Swaps in an antibody Fv against a DUF1801 domain protein

The target is a DUF1801 domain-containing protein from a Verrucomicrobiota bacterium, possibly one domain of a longer chain: MNRDFESIFASLREILRRHSKNLTVTEDTPTRYTLNGGKHPTHKTPVDIAWIHIGKNYVSFHHMGVYGCERLRESLSPALKARMQGESCFNFKKPDEALFKELDQMTVHGFAAFRKAGHL
The binder is an antibody Fv, a heavy and a light variable domain, and it starts as: VH: EVQLVESGGGLVQPGGSLRLSCAASGFTFSYPPTHWVRQAPGKGLEWVAYISHDGSYTYYADSVKGRFTISADTSKNTAYLQMNSLRAEDTAVYYCARNLEDSDGRFNIFAYWGQGTLVTVSS VL: DIQMTQSPSSLSASVGDRVTITCRASQSIFVIVAWYQQKPGKAPKLLIYSNSTLYSGVPSRFSGSRSGTDFTLTISSLQPEDFATYYCQQSDGGYSVTFGQGTKVEIK

Co-folded model of the target and the binder:
Amino acid sequence: MNRDFESIFASLREILRRHSKNLTVTEDTPTRYTLNGGKHPTHKTPVDIAWIHIGKNYVSFHHMGVYGCERLRESLSPALKARMQGESCFNFKKPDEALFKELDQMTVHGFAAFRKAGHL
Amino acid sequence: EVQLVESGGGLVQPGGSLRLSCAASGFTFSYPPTHWVRQAPGKGLEWVAYISHDGSYTYYADSVKGRFTISADTSKNTAYLQMNSLRAEDTAVYYCARNLEDSDGRFNIFAYWGQGTLVTVSS
Amino acid sequence: DIQMTQSPSSLSASVGDRVTITCRASQSIFVIVAWYQQKPGKAPKLLIYSNSTLYSGVPSRFSGSRSGTDFTLTISSLQPEDFATYYCQQSDGGYSVTFGQGTKVEIK
Repeated sequence: MNRDFESIFASLREILRRHSKNLTVTEDTPTRYTLNGGKHPTHKTPVDIAWIHIGKNYVSFHHMGVYGCERLRESLSPALKARMQGESCFNFKKPDEALFKELDQMTVHGFAAFRKAGHL
Repeated sequence: EVQLVESGGGLVQPGGSLRLSCAASGFTFSYPPTHWVRQAPGKGLEWVAYISHDGSYTYYADSVKGRFTISADTSKNTAYLQMNSLRAEDTAVYYCARNLEDSDGRFNIFAYWGQGTLVTVSS
Repeated sequence: DIQMTQSPSSLSASVGDRVTITCRASQSIFVIVAWYQQKPGKAPKLLIYSNSTLYSGVPSRFSGSRSGTDFTLTISSLQPEDFATYYCQQSDGGYSVTFGQGTKVEIK
């Protein structure tokens, strides 16, 4: 296990944990952390809305509220956008406190956008 | 190098049974879920079935539910598709596919495909 | 179930042309798209995943994008080896997937 990956995971997990009010933690392992509670248009049960995964090459942070909000994605710093894969995933190989602070603010705004749109 | 090899295809009469195998090798990080995807001659791709890496979850397309059973032998890194009560519309090339090895498993991304095995259901 | 409508069903193009293939999903949130290339007698090959991420070894002339419920595969300058059938595939966080109907790209 890359020691940077463990440190990245701990920081990202704390971001999601701080914003988990009224959400369900459905995975909480040394390598995975998942928040569930999204309202899917066609699924009967709640869906995952944010998660963190230690992969082979990086630690991934996923946020579906960011996927659903183009304005939020466009507002991200160039440095954070450089870590983005697709439209909802951010990949990290090294700790970066400034990017993690921005990611924390993004997480709040992403959940707020989802609640406003009726997906939380 | 990652490889998937299907076997077990052939000619079978309607109402008959056939068992397909998907042997996997070369995965080094994780054992992603296995899917079966079929393609009728001259037609598009159709998803058939899913099994999680440890065999604890299975899911089927409505067109095969109750007739097909997916299973896995993790000690052999092999998945199986038992096909019963076969119909003419089951005639297809059957591919096994696996998700990208370094994915989080939430979204299905078929990075690895076998060569396919032909199943022909004909009187 | 998420429906995927792929268009066009076929197209004719010349080497060097810019080619655009579109899939429309019946809804846009929680839907992630991958694109595959398939040549006759061969298994599909992954080109693009997560809407826009280029799979390892795929030439940079291939790109993917999303606008709302419209997902697009673009080949910026068509090469002889690109004459094939292309499929989009949605994944919505469930166990199953849905493929588009396919687009056959032929020599003009």

Binder residues carry the prefix H: or L:, target residues carry none, and numbering runs sequentially along each chain. All structures and effects here are computed by a prediction model, not measured, and real binding may differ.

The site on the target mixes charge and grease. Glu27 and Asp48 sit near Arg32, Lys56 lies in a polar loop, and Val47, Trp51, Met64 and Phe114 offer nonpolar surface. In the starting model the third heavy loop covers the charged part: H:Asp102 hydrogen-bonds to the backbone of Lys56, H:Asp104 reaches Trp51 and His62, and H:Arg106 forms salt bridges with Glu27 and Asp48. The light chain sets L:Phe30 against Val47, Met64 and Phe114, while L:Asn51 and L:Arg66 bond to Tyr67 and Glu87.

The first candidate is H:F29Y+H:D102T+L:F30N+L:D92T. H:Phe29, in the first heavy loop, has no steady contact. H:Asp102 holds Lys56, L:Phe30 fills the nonpolar patch, and L:Asp92, in the third light loop, hydrogen-bonds to His43. If this set is engineered into the binder, the target is predicted to find it a far looser partner, so the starting design stays the baseline. The model no longer settles on a trustworthy pose, so no new contacts can be read. The likely reason is the loss of charge and aromatic surface together, though the swaps are not separated.

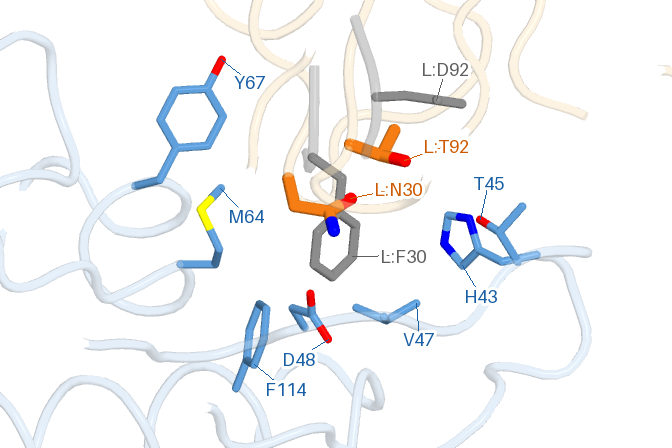
Close-up of L:F30N and L:D92T, with old side chains gray, new ones orange and target residues such as His43, Val47, Met64 and Phe114 blue. Dashes in these pictures mark polar contacts in a single prediction; the text goes by what most predictions agree on, which may be fewer bonds.

The next candidate is a single swap, L:G93I, in the third light loop. Glycine has no side chain and makes no steady contact here. With L:G93I applied, binding is predicted to go up, and the swap joins the baseline. L:Ile93 now rests against Val47, Asp48 and Trp51, so the gain probably comes from nonpolar surface placed where there was none.

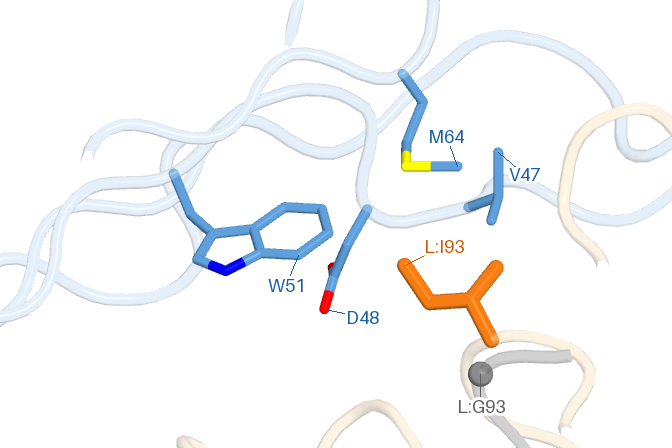
Close-up of L:G93I beside target residues Val47, Asp48, Trp51 and Met64.

Next comes H:Y31D+H:N99D+H:D104S+H:F110L. Only H:Asp104 touches the target steadily beforehand, through a backbone hydrogen bond to Arg32, a hydrogen bond to Trp51 and packing on His53. The binder with these four should bind the target more avidly than the running best, by prediction, and all four are carried forward. H:Ser104 keeps those same contacts, and the other three still make none. The unchanged H:Asp102 gains hydrogen bonds to Asn57, which may help, but the contacts do not show which swap matters.

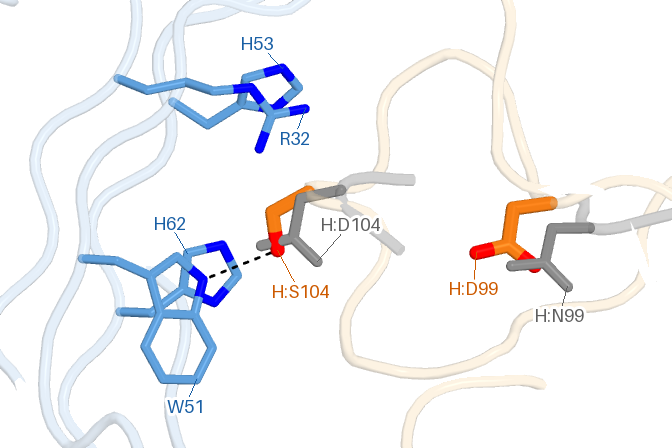
Close-up of H:D104S and H:N99D near target residues Arg32, Trp51, His53 and His62.

L:S52T tests the second light loop, where L:Ser52 only grazes Gly86. Introduced into the binder, it gives a predicted affinity that is conserved, and the baseline does not change. L:Thr52 grazes the same glycine; one extra methyl at the rim probably has little to act on.

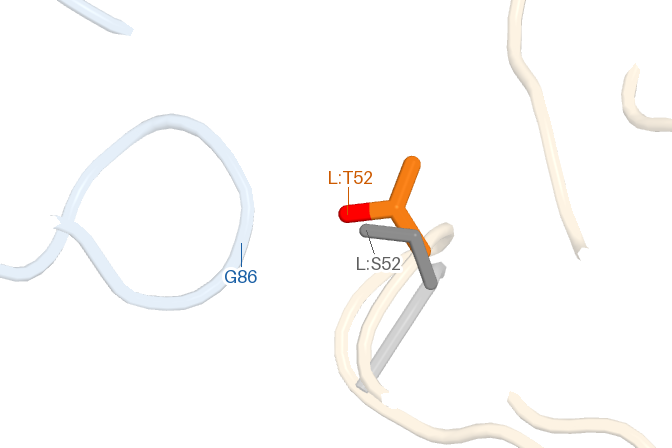
Close-up of L:S52T beside target residue Gly86.

H:F29Y now comes alone. In the current baseline H:Phe29 lies against Gly55 and Lys56. If the swap is engineered in, the target is predicted to find the binder an unchanged partner, and H:Phe29 is kept. H:Tyr29 holds the same surface, adds Ile54 and hydrogen-bonds to its backbone. Both side chains are aromatic and similar in size, which may be why the added hydroxyl changes so little.

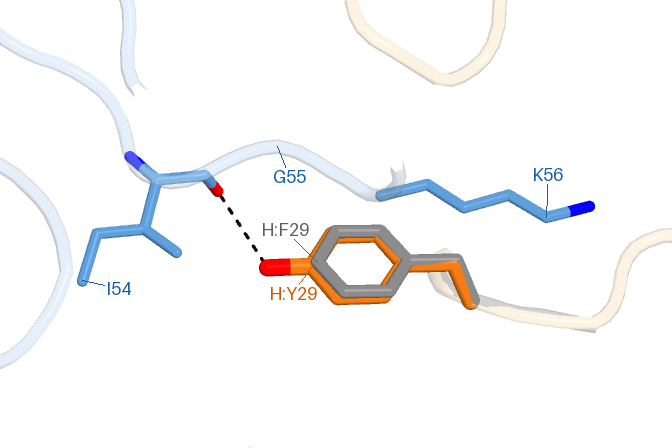
Close-up of H:F29Y beside target residues Ile54, Gly55 and Lys56.

The next set, H:S104D+H:I109Y+L:I93G, returns two positions to their starting residues. H:Ser104 has the contacts described above, H:Ile109 has none, and L:Ile93 sits on Trp51 and Met64. With these applied, binding is predicted to go down, and the baseline stands. H:Asp104 does gain a hydrogen bond to His62, but L:Gly93 touches nothing steadily. Losing the isoleucine's nonpolar contact is the likeliest cause, in line with the earlier gain from L:G93I alone.

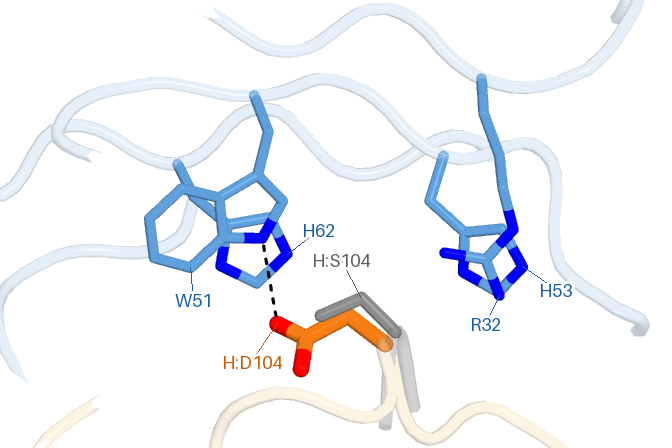
Close-up of H:S104D near target residues Arg32, Trp51, His53 and His62.

In H:S104F+L:F30Y+L:I32A+L:Y95D, the light-chain residues all bear on the target: L:Phe30 on the nonpolar patch, L:Ile32 on Tyr67, and L:Tyr95 on His40, His43 and Val47, with a hydrogen bond to the backbone of Thr45. This binder should bind the target less avidly than the running best, by prediction, and none of the four is kept. L:Tyr30 retains its packing and adds a hydrogen bond to the backbone of Lys39, but L:Ala32 hardly reaches Tyr67, L:Asp95 touches nothing steadily, and H:Phe104 keeps only a backbone hydrogen bond to Trp51. The lost side-chain surface is a plausible cause, with no single swap isolated.

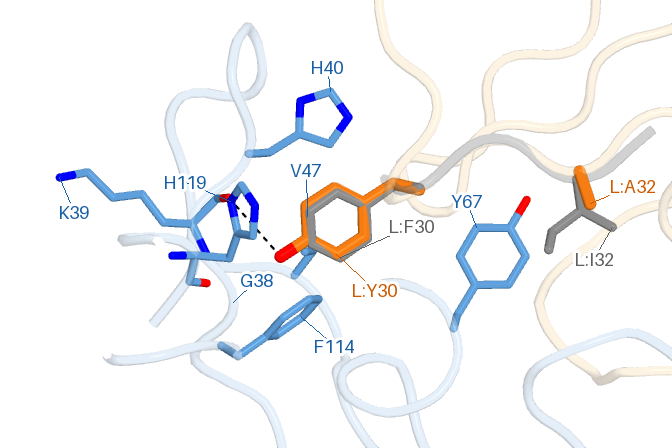
Close-up of L:F30Y and L:I32A near target residues Lys39, His40, Val47, Tyr67 and Phe114.

H:T28D+H:F29D+H:E101A+L:Y49S works mostly around Lys56. H:Thr28 hydrogen-bonds to it, H:Phe29 packs against it and H:Glu101 forms a salt bridge with it, while L:Tyr49 grazes Gln85. Introduced together, these swaps give a predicted affinity that is compromised, and the baseline holds. H:Asp28 forms a new salt bridge with Lys56, but the other three new residues have no steady contact. One relocated negative charge probably does not repay the contacts lost.

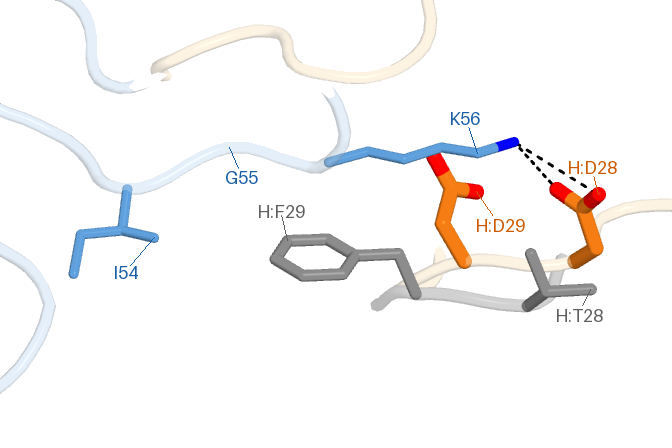
Close-up of H:F29D and H:T28D near target residues Ile54, Gly55 and Lys56.

L:S50H+L:N51Y+L:T53I changes the second light loop. L:Ser50 grazes Gly86, L:Asn51 hydrogen-bonds to Tyr67, and L:Thr53 packs on Gln85. If the three are engineered in, the target is predicted to find the binder a looser partner, and they are dropped. L:His50 now packs on Gly86, but L:Tyr51 only brushes Tyr67 and L:Ile53 loses Gln85. The missing polar contact from L:Asn51 may be the main cost, though the set does not prove it.

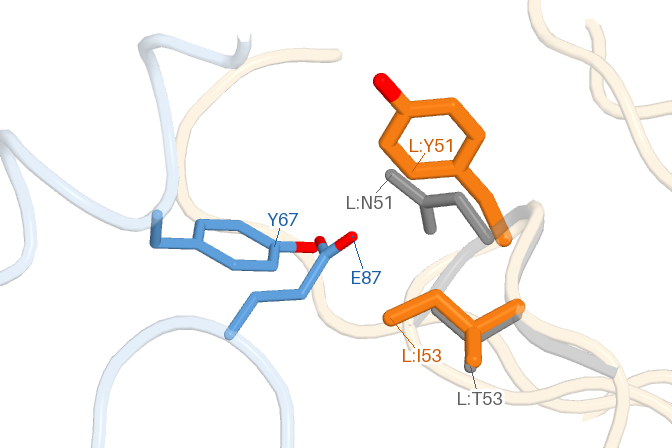
Close-up of L:N51Y and L:T53I near target residues Tyr67 and Glu87, with the old binder laid onto the new pose.

H:L100D+H:R106K returns to the third heavy loop. H:Leu100 has no steady contact. H:Arg106 forms salt bridges with Glu27 and Asp48, hydrogen-bonds to Thr34 and packs on Trp51, despite lying close to the like charge of Arg32. With both swaps applied, binding is predicted to go up, and both enter the baseline. H:Lys106 keeps the two salt bridges but not the Thr34 hydrogen bond, and H:Glu101 now pairs backbone to backbone with Lys56. Retained positive charge probably explains why lysine is accepted; the contacts do not settle why the pair improves.

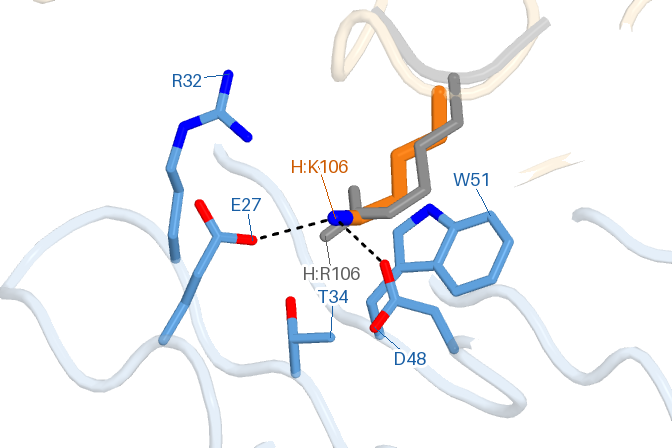
Close-up of H:R106K near target residues Glu27, Arg32, Thr34, Asp48 and Trp51.

H:P32T+H:I109Y+L:S52N touches little: the two heavy-chain residues have no steady contact and L:Ser52 only grazes Gly86. The binder with this set should bind the target more avidly than the running best, by prediction, and all three are carried forward. L:Asn52 grazes Glu87 as well, and L:Ile93 regains Val47 and Asp48, yet H:Glu101 loses its salt bridge with Lys56. With gains and losses mixed, the contacts leave the improvement unexplained.

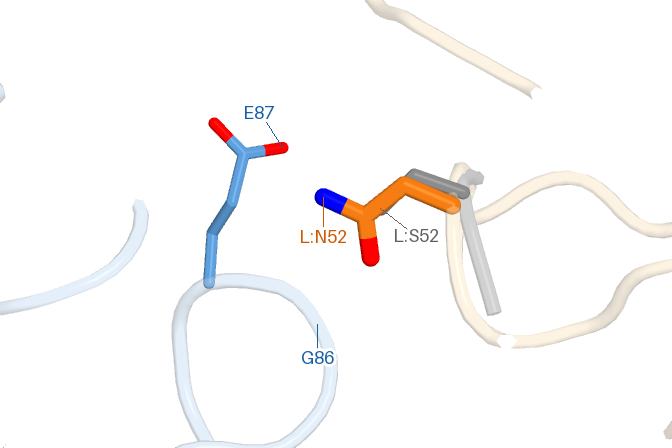
Close-up of L:S52N beside target residues Gly86 and Glu87.

H:D102N+H:S103Y+L:S50R+L:I93V follows. H:Asp102 now has a rich set of contacts: hydrogen bonds to the backbones of Lys56 and Asn57 and to the Asn57 side chain, a backbone hydrogen bond to His53, and packing on Tyr58. H:Ser103 and L:Ser50 only graze the target, and L:Ile93 covers Val47, Asp48 and Trp51. Introduced together, the swaps give a predicted affinity that is badly compromised, and the baseline stays. L:Val93 keeps its neighbors and L:Arg50 gains hydrogen bonds to Tyr58 and Gln85, but H:Asn102 keeps only the Asn57 hydrogen bond and some packing. Losing the negative charge near Lys56 is a likely contributor.

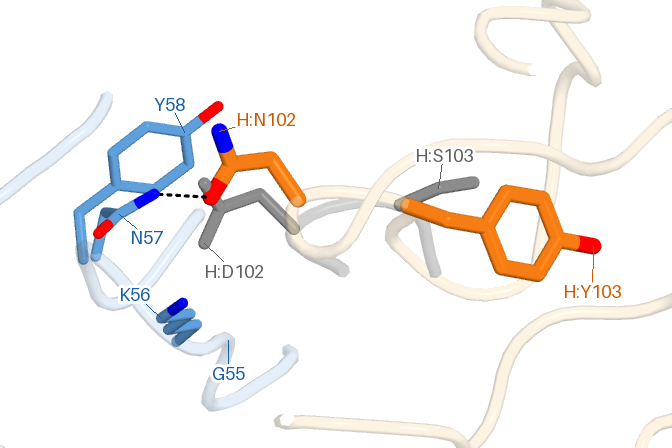
Close-up of H:D102N and H:S103Y near target residues Gly55, Lys56, Asn57 and Tyr58.

L:N52H is tried alone, replacing an asparagine that grazes Gly86 and Glu87. If it is engineered in, the target is predicted to find the binder an unchanged partner, and L:Asn52 remains. L:His52 packs more fully on the same two residues, but this spot probably contributes little whichever side chain fills it.

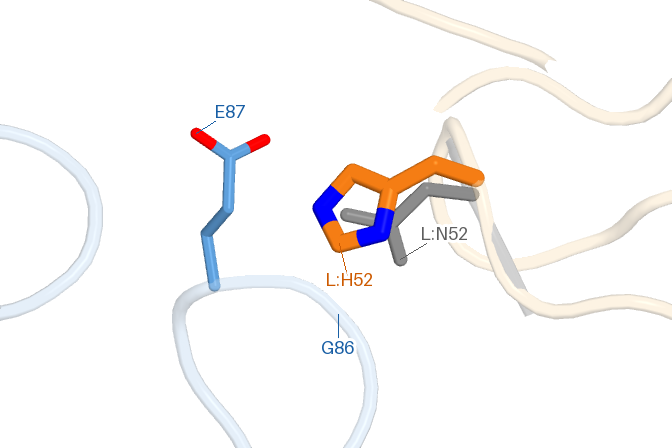
Close-up of L:N52H beside target residues Gly86 and Glu87.

H:D31S+L:F30Y+L:Y49F changes three residues in contact. H:Asp31 now has a salt bridge with Arg32 and a hydrogen bond to His53, L:Phe30 covers the nonpolar patch, and L:Tyr49 hydrogen-bonds to Gln85 and packs on it. With the set applied, binding is predicted to stay flat, and the baseline is unchanged. H:Ser31 only grazes Arg32 and L:Phe49 keeps just the packing, while L:Tyr30 again adds the Lys39 backbone hydrogen bond. Gains and losses may simply offset.

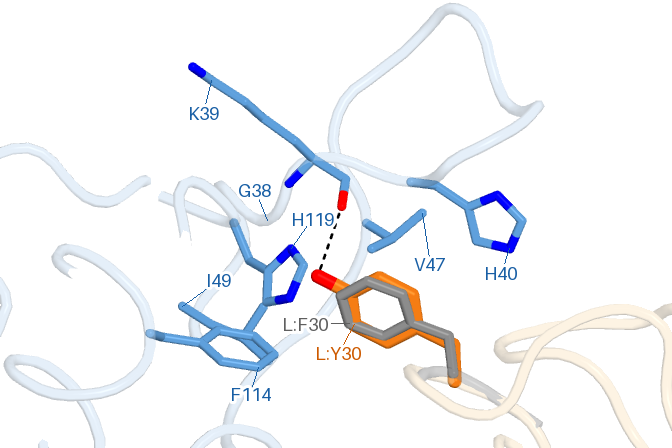
Close-up of L:F30Y near target residues Lys39, His40, Val47 and Phe114.

H:H53E+H:D102M alters two heavy-chain contacts: H:His53, which hydrogen-bonds to Arg32 and packs on it, and H:Asp102, with its contacts to His53, Lys56, Asn57 and Tyr58. This binder should bind the target far less avidly than the running best, by prediction, and neither swap is kept. H:Glu53 makes a salt bridge with Arg32, but H:Met102 barely reaches Tyr58. Methionine's uncharged side chain cannot replace aspartate's polar contacts, which probably weighs heavily here.

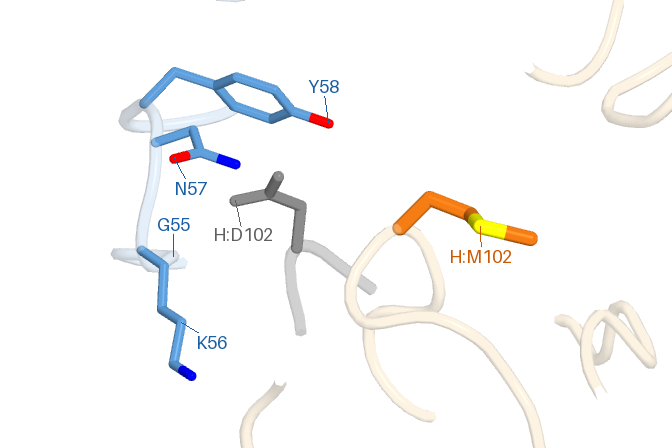
Close-up of H:D102M near target residues Gly55, Lys56, Asn57 and Tyr58.

The best design is therefore the baseline set by H:P32T+H:I109Y+L:S52N, predicted to bind far better than the start. It carries H:Y31D, H:P32T, H:N99D, H:L100D, H:D104S, H:R106K, H:I109Y, H:F110L, L:S52N and L:G93I: VH: EVQLVESGGGLVQPGGSLRLSCAASGFTFSDTPTHWVRQAPGKGLEWVAYISHDGSYTYYADSVKGRFTISADTSKNTAYLQMNSLRAEDTAVYYCARDDEDSSGKFNYLAYWGQGTLVTVSS VL: DIQMTQSPSSLSASVGDRVTITCRASQSIFVIVAWYQQKPGKAPKLLIYSNNTLYSGVPSRFSGSRSGTDFTLTISSLQPEDFATYYCQQSDIGYSVTFGQGTKVEIK

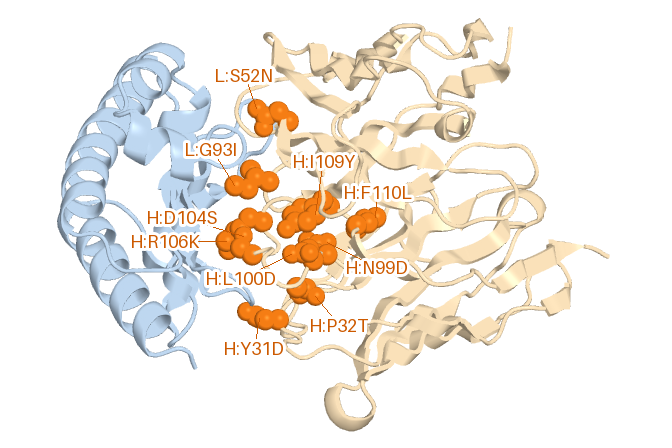
The whole final complex, target pale blue and binder pale orange, with side chains that differ from the start shown as orange spheres.

For this target, the predictions favor an acidic residue at H:102, facing the Lys56 and Asn57 loop. Threonine, asparagine and methionine there all appear in sets that fall far behind, though never alone. They favor a positive charge at H:106, between Glu27 and Asp48, where arginine and lysine both serve. At L:93 a nonpolar side chain against Val47 and Trp51 is the clearest gain, since isoleucine was tested alone. L:30 seems to want an aromatic ring: tyrosine appears in one set that holds level and one that falls, asparagine only in a set that collapses. At H:29 phenylalanine and tyrosine look interchangeable, while aspartate appears only in a losing set. L:Asn51, L:Ile32 and L:Tyr95 are best left alone, on the weaker evidence of grouped swaps. L:52 tolerates several side chains, so it offers little leverage. What to avoid is stripping charge from H:102 or nonpolar surface from L:93, and trusting a new salt bridge to make up for lost contacts, as H:T28D and H:H53E both gain one within losing sets.